# Editing a nanobody against the KH domain of ribosomal protein uS3

The target is the KH type-2 domain of small ribosomal subunit protein uS3 from Chlorobium chlorochromatii.

Target sequence: IRNYVLARLKKERAGIARINIERTTKHVKINIYAARPGAVVGRKGEEINNLSQELSRIIGKEVKIDVVEVI

Starting nanobody, numbered sequentially: QVQLQESGGGLVMTGGSLRLSCAVSGRTSNVALVAWFRQAPGKEREFVSGMNWDDGSTYSADSVKDRFTISRDKTKNTVYLQMNSLKPEDTAVYYCAANLFYYRSGRYDSDYYAYWGQGTQVTVSS

A model of the two together, with the target as the first chain:
Amino acid sequence: IRNYVLARLKKERAGIARINIERTTKHVKINIYAARPGAVVGRKGEEINNLSQELSRIIGKEVKIDVVEVI
Amino acid sequence: QVQLQESGGGLVMTGGSLRLSCAVSGRTSNVALVAWFRQAPGKEREFVSGMNWDDGSTYSADSVKDRFTISRDKTKNTVYLQMNSLKPEDTAVYYCAANLFYYRSGRYDSDYYAYWGQGTQVTVSS
């Protein structure tokens, strides 16, 4: 999961510091810590919405992505 | 592919109440945030009230937090905005918006919501 997210998001442009993955009985939560969260989110959230749907399809569970700004 | 449709707008007197509905359909499995925005003539679109779909927690603009309540019906995939003690300054087109991700610092900003309804007019008269 982590490697797929990093490849999909062009990690260098976003300044991704870390990715935490939490699994619950209902869903997978992915916390993305980035210096430039706008690059992760994309135009009107398009990139991250697409990633959410792709991962949900692959994993077979609900995927919730949380984008967190870091300094 | 998420579709949003607002309803429940109309004309109401100052001090009155109105409940808006937002039906959420399509690929709803990953919905994370649902929020209401409004836009008065000649003004920018402004945040009103929103909800975290997973835990049901809500967040509202200070100007409405004591008068407006956001809620949902899990079985109908519908979000409601109960508006009480309405004032003429609440007159606007109200929009429902949604996202498939959480972005804490951006959740108040209309630029970070990907899916929008067509809007419903609320008019509060004196």
């Amino acid at each position: 999961i982590r490697n797929y997210v990093l490849a999909r998001l062009k990690k260098e442009r976003a300044g991704i510091a870390r990715i935490n993955i939490e699994r619950t009985t209902k869903h997978v939560k992915i916390n993305i810590y980035a210096a430039r969260p706008g690059a992760v989110v994309g135009r009107k959230g398009e990139e991250i919405n697409n990633l959410s749907q792709e991962l949900s399809r692959i994993i077979g569970k609900e995927v919730k992505i949380d984008v967190v700004e870091v300094i | 592919q998420v579709q949003l449709q607002e309803s429940g707008g109309g004309l109401v007197m100052t001090g009155g109440s109105l409940r808006l509905s937002c039906a959420v359909s399509g690929r709803t499995s990953n919905v994370a945030l649902v929020a209401w925005f409004r836009q008065a003539p000649g003004k920018e679109r402004e945040f009103v009230s929103g909800m975290n779909w997973d835990d049901g927690s809500t967040y509202s603009a200070d100007s409405v937090k004591d008068r407006f309540t956001i809620s949902r019906d899990k079985t109908k995939n519908t979000v409601y905005l109960q508006m009480n003690s309405l004032k003429p300054e609440d007159t606007a087109v109200y929009y429902c918006a949604a996202n498939l991700f959480y972005y804490r610092s951006g959740r108040y900003d209309s630029d970070y919501y990907a899916y929008w309804g067509q809007g419903t007019q609320v008019t509060v008269s004196s």

All structures and outcomes here come from computer modelling, so real binding may differ.

## N99->D

N99->D, in the nanobody's CDR3, is computed to be unfavorable. The asparagine only grazes the target's N49, yet with aspartate the model cannot place the binder reliably. That light contact explains little, though a charge at the interface may be costly. The starting design remains the current lead.

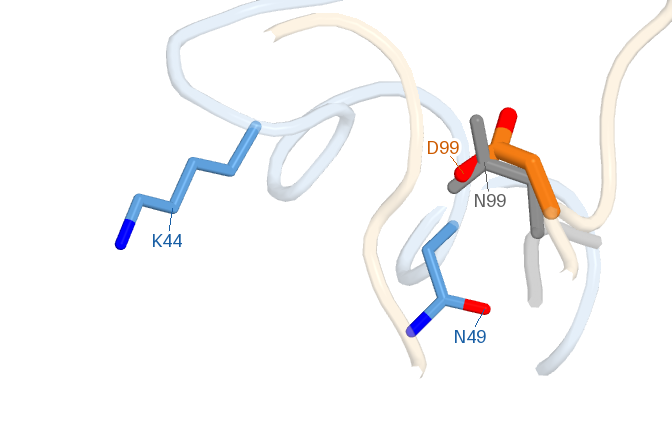
N99->D near target K44 and N49, with the old side chain gray, the new one orange and target residues blue. These views use one predicted model apiece and draw its polar contacts as dashes; only those that persist from model to model count as bonds in the text.

## L100->G and Y103->E

Together, L100->G and Y103->E are computed to be unfavorable and are dropped. L100 lies against the target's helix at N49 and Q53, while Y103 covers target P37, V41 and V67. The mutant has no dependable pose. Glycine removes a packing side chain and glutamate brings charge to a nonpolar patch, so either could be responsible.

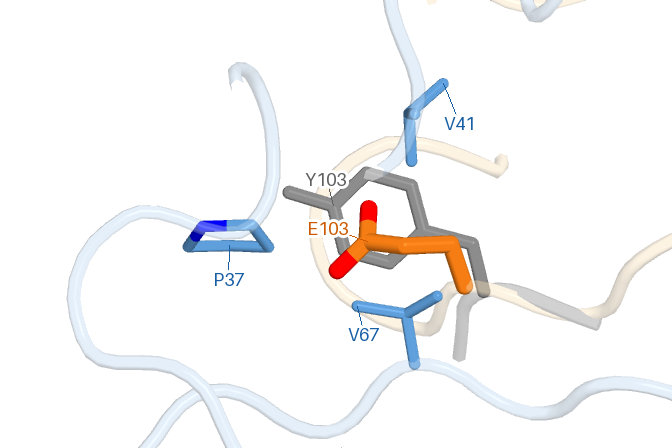
Y103->E beside target P37, V41 and V67.

## Y112->K and A114->L

The CDR3 pair Y112->K and A114->L is computed to be favorable, and this mutant becomes the current lead. Lysine gives up the tyrosine's packing on target V41 and only skims that area. Where alanine hardly reached target K44 and N49, leucine packs against both and forms a backbone hydrogen bond with K44. That closer fit could explain the gain, but neither edit is tested alone.

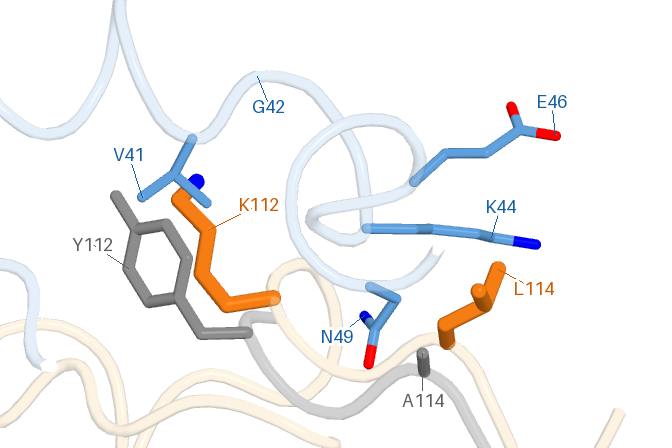
A114->L and Y112->K with target V41, G42, K44, E46 and N49.

## S29->G and Y103->S

Combining S29->G in CDR1 with Y103->S in CDR3 is computed to be favorable, and both carry forward. S29 had only brushed the target, whereas the glycine's backbone hydrogen-bonds to target K64. S103 trades the tyrosine's packing and its bond to target G38 for a hydrogen bond to the backbone of target V67. The binder's D54 also switches its salt bridge from K64 to K29. Smaller residues may let the loops settle against the target's strand, though the credit cannot be divided.

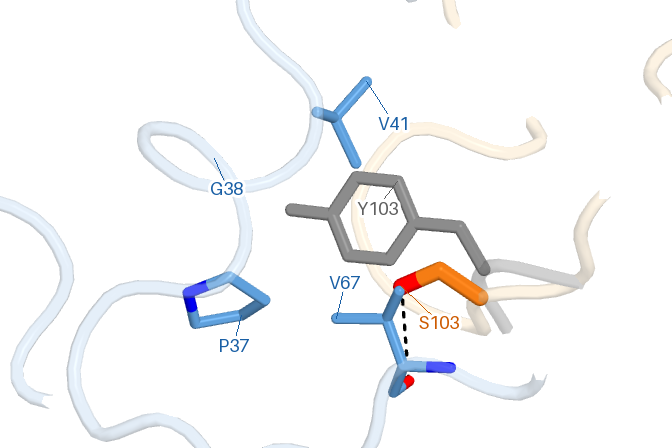
Y103->S with target P37, G38, V41 and V67.

## K112->F

K112->F is computed to be strongly unfavorable, so lysine stays. It sits loosely by target V41, G42, K44 and G45, and phenylalanine leaves no reliable pose. The contacts do not explain this, especially since the starting design accommodated a tyrosine here.

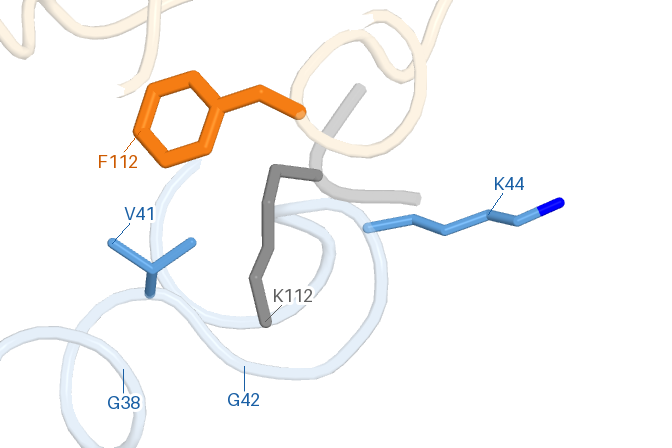
K112->F near target G38, V41, G42 and K44.

## L100->V

Even the conservative L100->V is computed to be very unfavorable, and the current lead stands. The leucine's backbone hydrogen-bonds to target N49 and S52 while the residue packs on Q53. With valine, the binder's placement becomes uncertain. A shorter side chain that branches next to the backbone may fit this helix poorly.

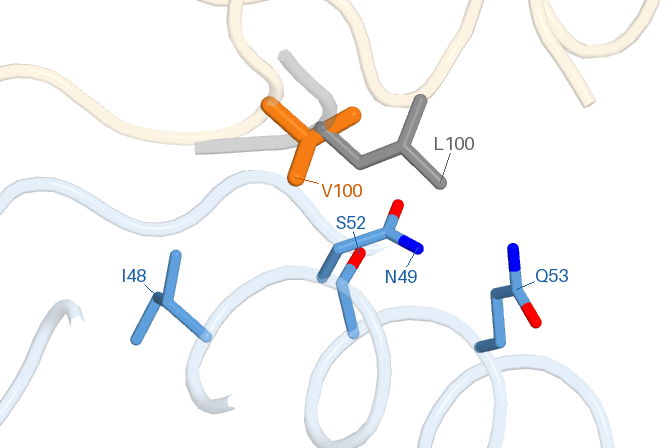
L100->V beside target I48, N49, S52 and Q53.

## L100->R and R104->K

The mutant carrying L100->R and R104->K is computed to be highly unfavorable and is set aside. It yields no trustworthy pose. R104 only grazes target V67 and lysine keeps its charge, so suspicion falls on replacing the leucine along the target helix with a long, charged residue. The pairing leaves that unproven.

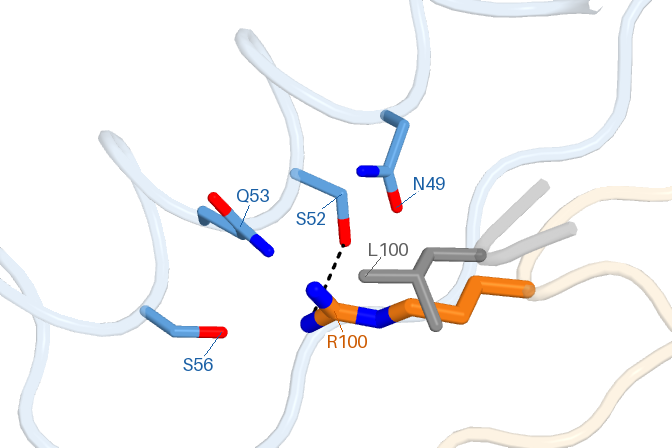
L100->R near target N49, S52, Q53 and S56.

## N99->W and F101->Y

With N99->W and F101->Y, the result is computed to be sharply unfavorable, and neither is kept. In the current lead, N99 hydrogen-bonds to target N49, and F101 nestles among target V41, G45, I48, N49 and I65. The model cannot settle this mutant on the target. Tryptophan may crowd the helix, or tyrosine's hydroxyl may lack a partner in the largely nonpolar pocket.

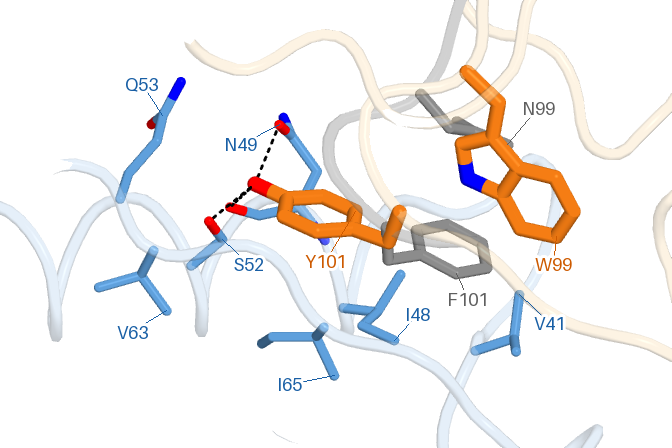
F101->Y and N99->W with target V41, I48, N49, S52, Q53, V63 and I65.

## R104->I and L114->V

R104->I with L114->V is computed to be heavily unfavorable, leaving the current lead unchanged. R104 has little target contact, while L114 packs on target N49 and bonds backbone to backbone with K44. No convincing pose emerges. Valine may lack leucine's reach, or isoleucine may distort CDR3.

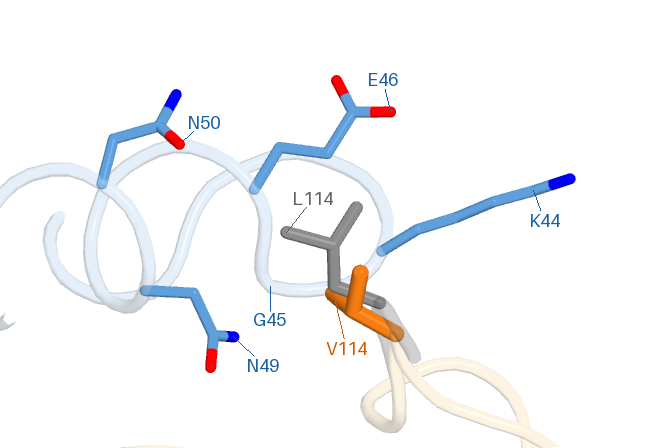
L114->V near target K44, G45, E46, N49 and N50.

## G106->L

On its own, G106->L is computed to be favorable and joins the current lead. Glycine made no lasting target contact, but leucine covers target P37, G38 and V41, much of the patch Y103 once occupied. Burying this nonpolar helix surface is the likely benefit. Nearby, the binder's S105 shifts from P37 to E69, and S103 gains packing on V67.

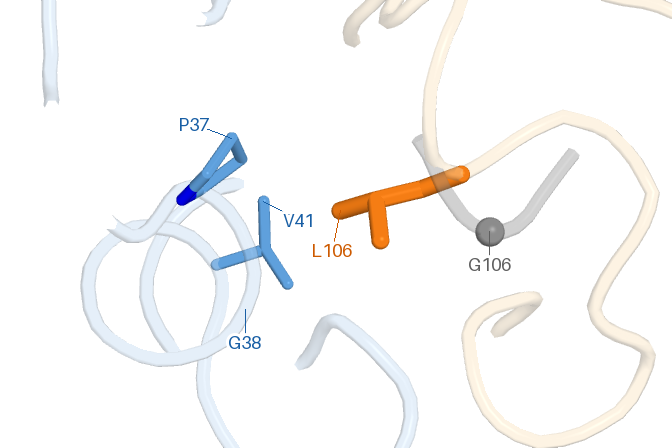
G106->L against target P37, G38 and V41.

## G29->S and Y102->W

Pairing G29->S with Y102->W is computed to be about neutral, so the current lead is retained. Serine loses the glycine's backbone bond to target K64, while the binder's D54 regains its salt bridge there. W102 keeps the tyrosine's backbone bonds to target I65 and V67. Small gains and losses may cancel.

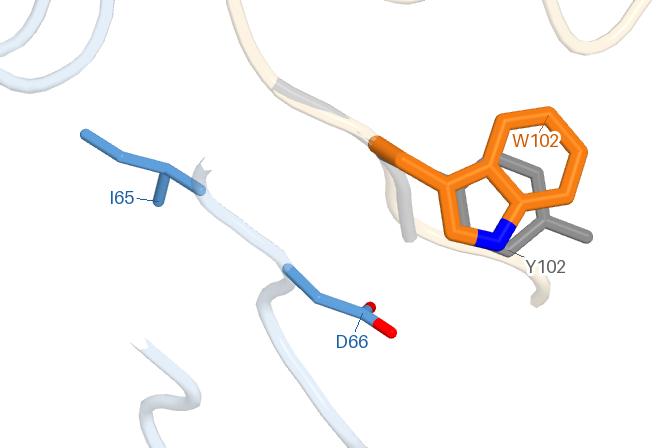
Y102->W beside target I65 and D66.

## Y102->D and L106->N

The combination of Y102->D and L106->N is computed to be severely unfavorable and is discarded. Y102 pairs with the target's strand and L106 covers its P37 patch, but the mutant has no credible pose. Aspartate could be repelled by target D66, and polar asparagine is a poor match for the patch.

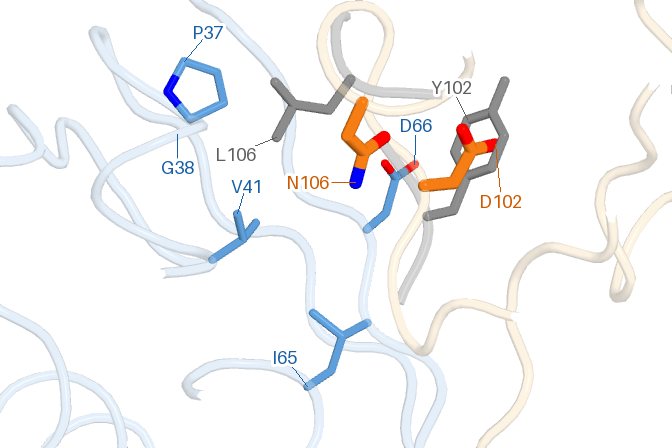
Y102->D and L106->N, laid onto the earlier design's pose, with target P37, G38, V41, I65 and D66.

## S105->A and Y108->D

S105->A plus Y108->D is computed to be essentially neutral and is not adopted. Alanine rests on target E69 as serine did, and neither residue at 108 makes steady target contact. The serine hydroxyl and the tyrosine ring both appear dispensable.

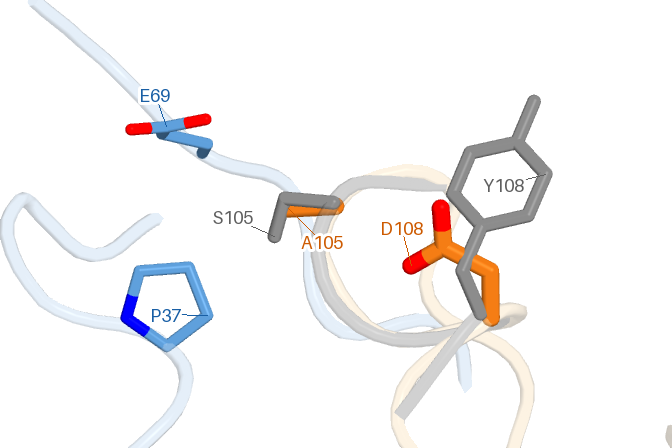
S105->A and Y108->D with target P37 and E69.

## F101->S and S105->Q

Making F101->S alongside S105->Q is computed to be markedly unfavorable, and the current lead holds. S101 still touches target I48 and I65 but loses the ring's contacts with V41 and N49. Q105 adds a hydrogen bond to the backbone of target E69, while the binder's L100 loses its bond to S52. An underfilled pocket at 101 is the likelier cause.

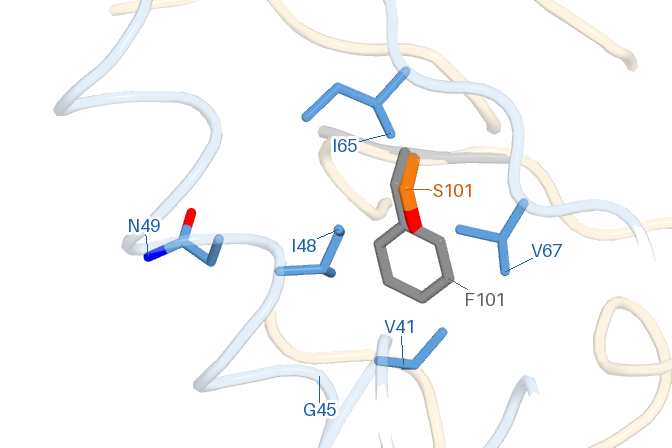
F101->S among target V41, G45, I48, N49, I65 and V67.

## S103->L and K112->L

S103->L together with K112->L is computed to be unfavorable, and both are left behind. L103 reaches target P37 but loses the serine's hydrogen bond to V67. Position 112 shifts from target V41, where lysine now packs, to K44. The binder's L106 loses P37 and V41, suggesting that the leucines at 103 and 106 compete for space.

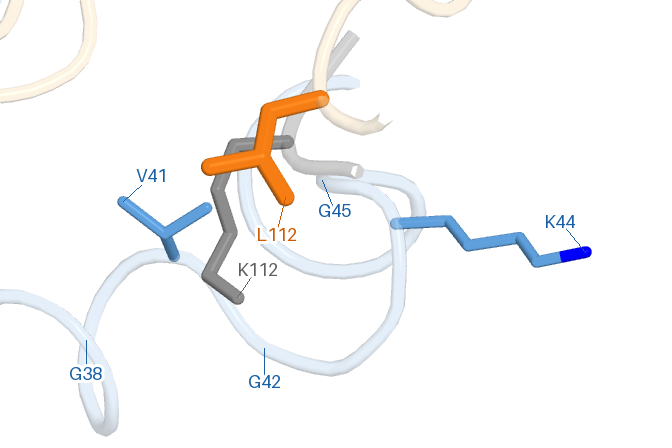
K112->L near target G38, V41, G42, K44 and G45.

## Y102->W

Alone, Y102->W is computed to be roughly neutral, so tyrosine stays. The backbone bonds to target I65 and V67 persist, and tryptophan adds packing on D66 while the binder's S103 loses packing on V67. This position seems to work mainly through its backbone.

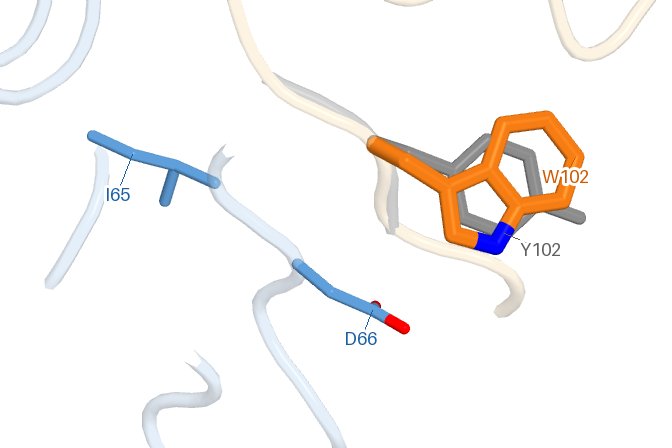
Y102->W next to target I65 and D66.

## The resulting design

The best design carries S29->G, Y103->S, G106->L, Y112->K and A114->L. It is computed to be far more favorable than the start, although its predicted interface is only moderately certain.

Final sequence: QVQLQESGGGLVMTGGSLRLSCAVSGRTGNVALVAWFRQAPGKEREFVSGMNWDDGSTYSADSVKDRFTISRDKTKNTVYLQMNSLKPEDTAVYYCAANLFYSRSLRYDSDKYLYWGQGTQVTVSS

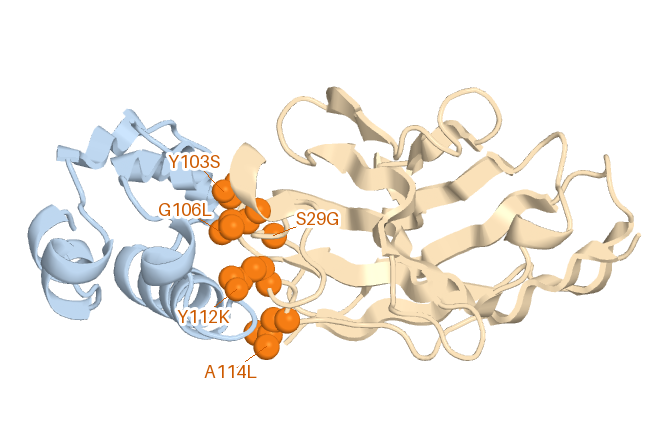
The final complex, with the target pale blue, the binder pale orange and side chains that differ from the start as orange spheres.

## What this target wants from a binder

The predictions favor a CDR3 that pairs with the target's strand and covers the neighboring helices. At its center, the binder's L100 lies along target N49, S52 and Q53, F101 fills the pocket lined by V41, I48 and I65, and either tyrosine or tryptophan at 102 bonds to the backbone of I65 and V67. A neutral asparagine at 99 suits target N49.

Leucine at 106, covering target P37, G38 and V41, is the only gain traced to a single edit. The models also favor a small serine at 103, lysine at 112 and leucine at 114, though each arrived with a partner edit. CDR1 adds hydrogen bonds around target S52 and K64, and the binder's D54 forms a salt bridge with target K29. Positions 105 and 108 look more forgiving.

The predictions argue most directly against aspartate at 99, valine at 100 and phenylalanine at 112. Paired edits also caution against other replacements of L100 or F101, an acid at 102, a polar residue at 106, valine at 114, and bulk at 103 once L106 is present.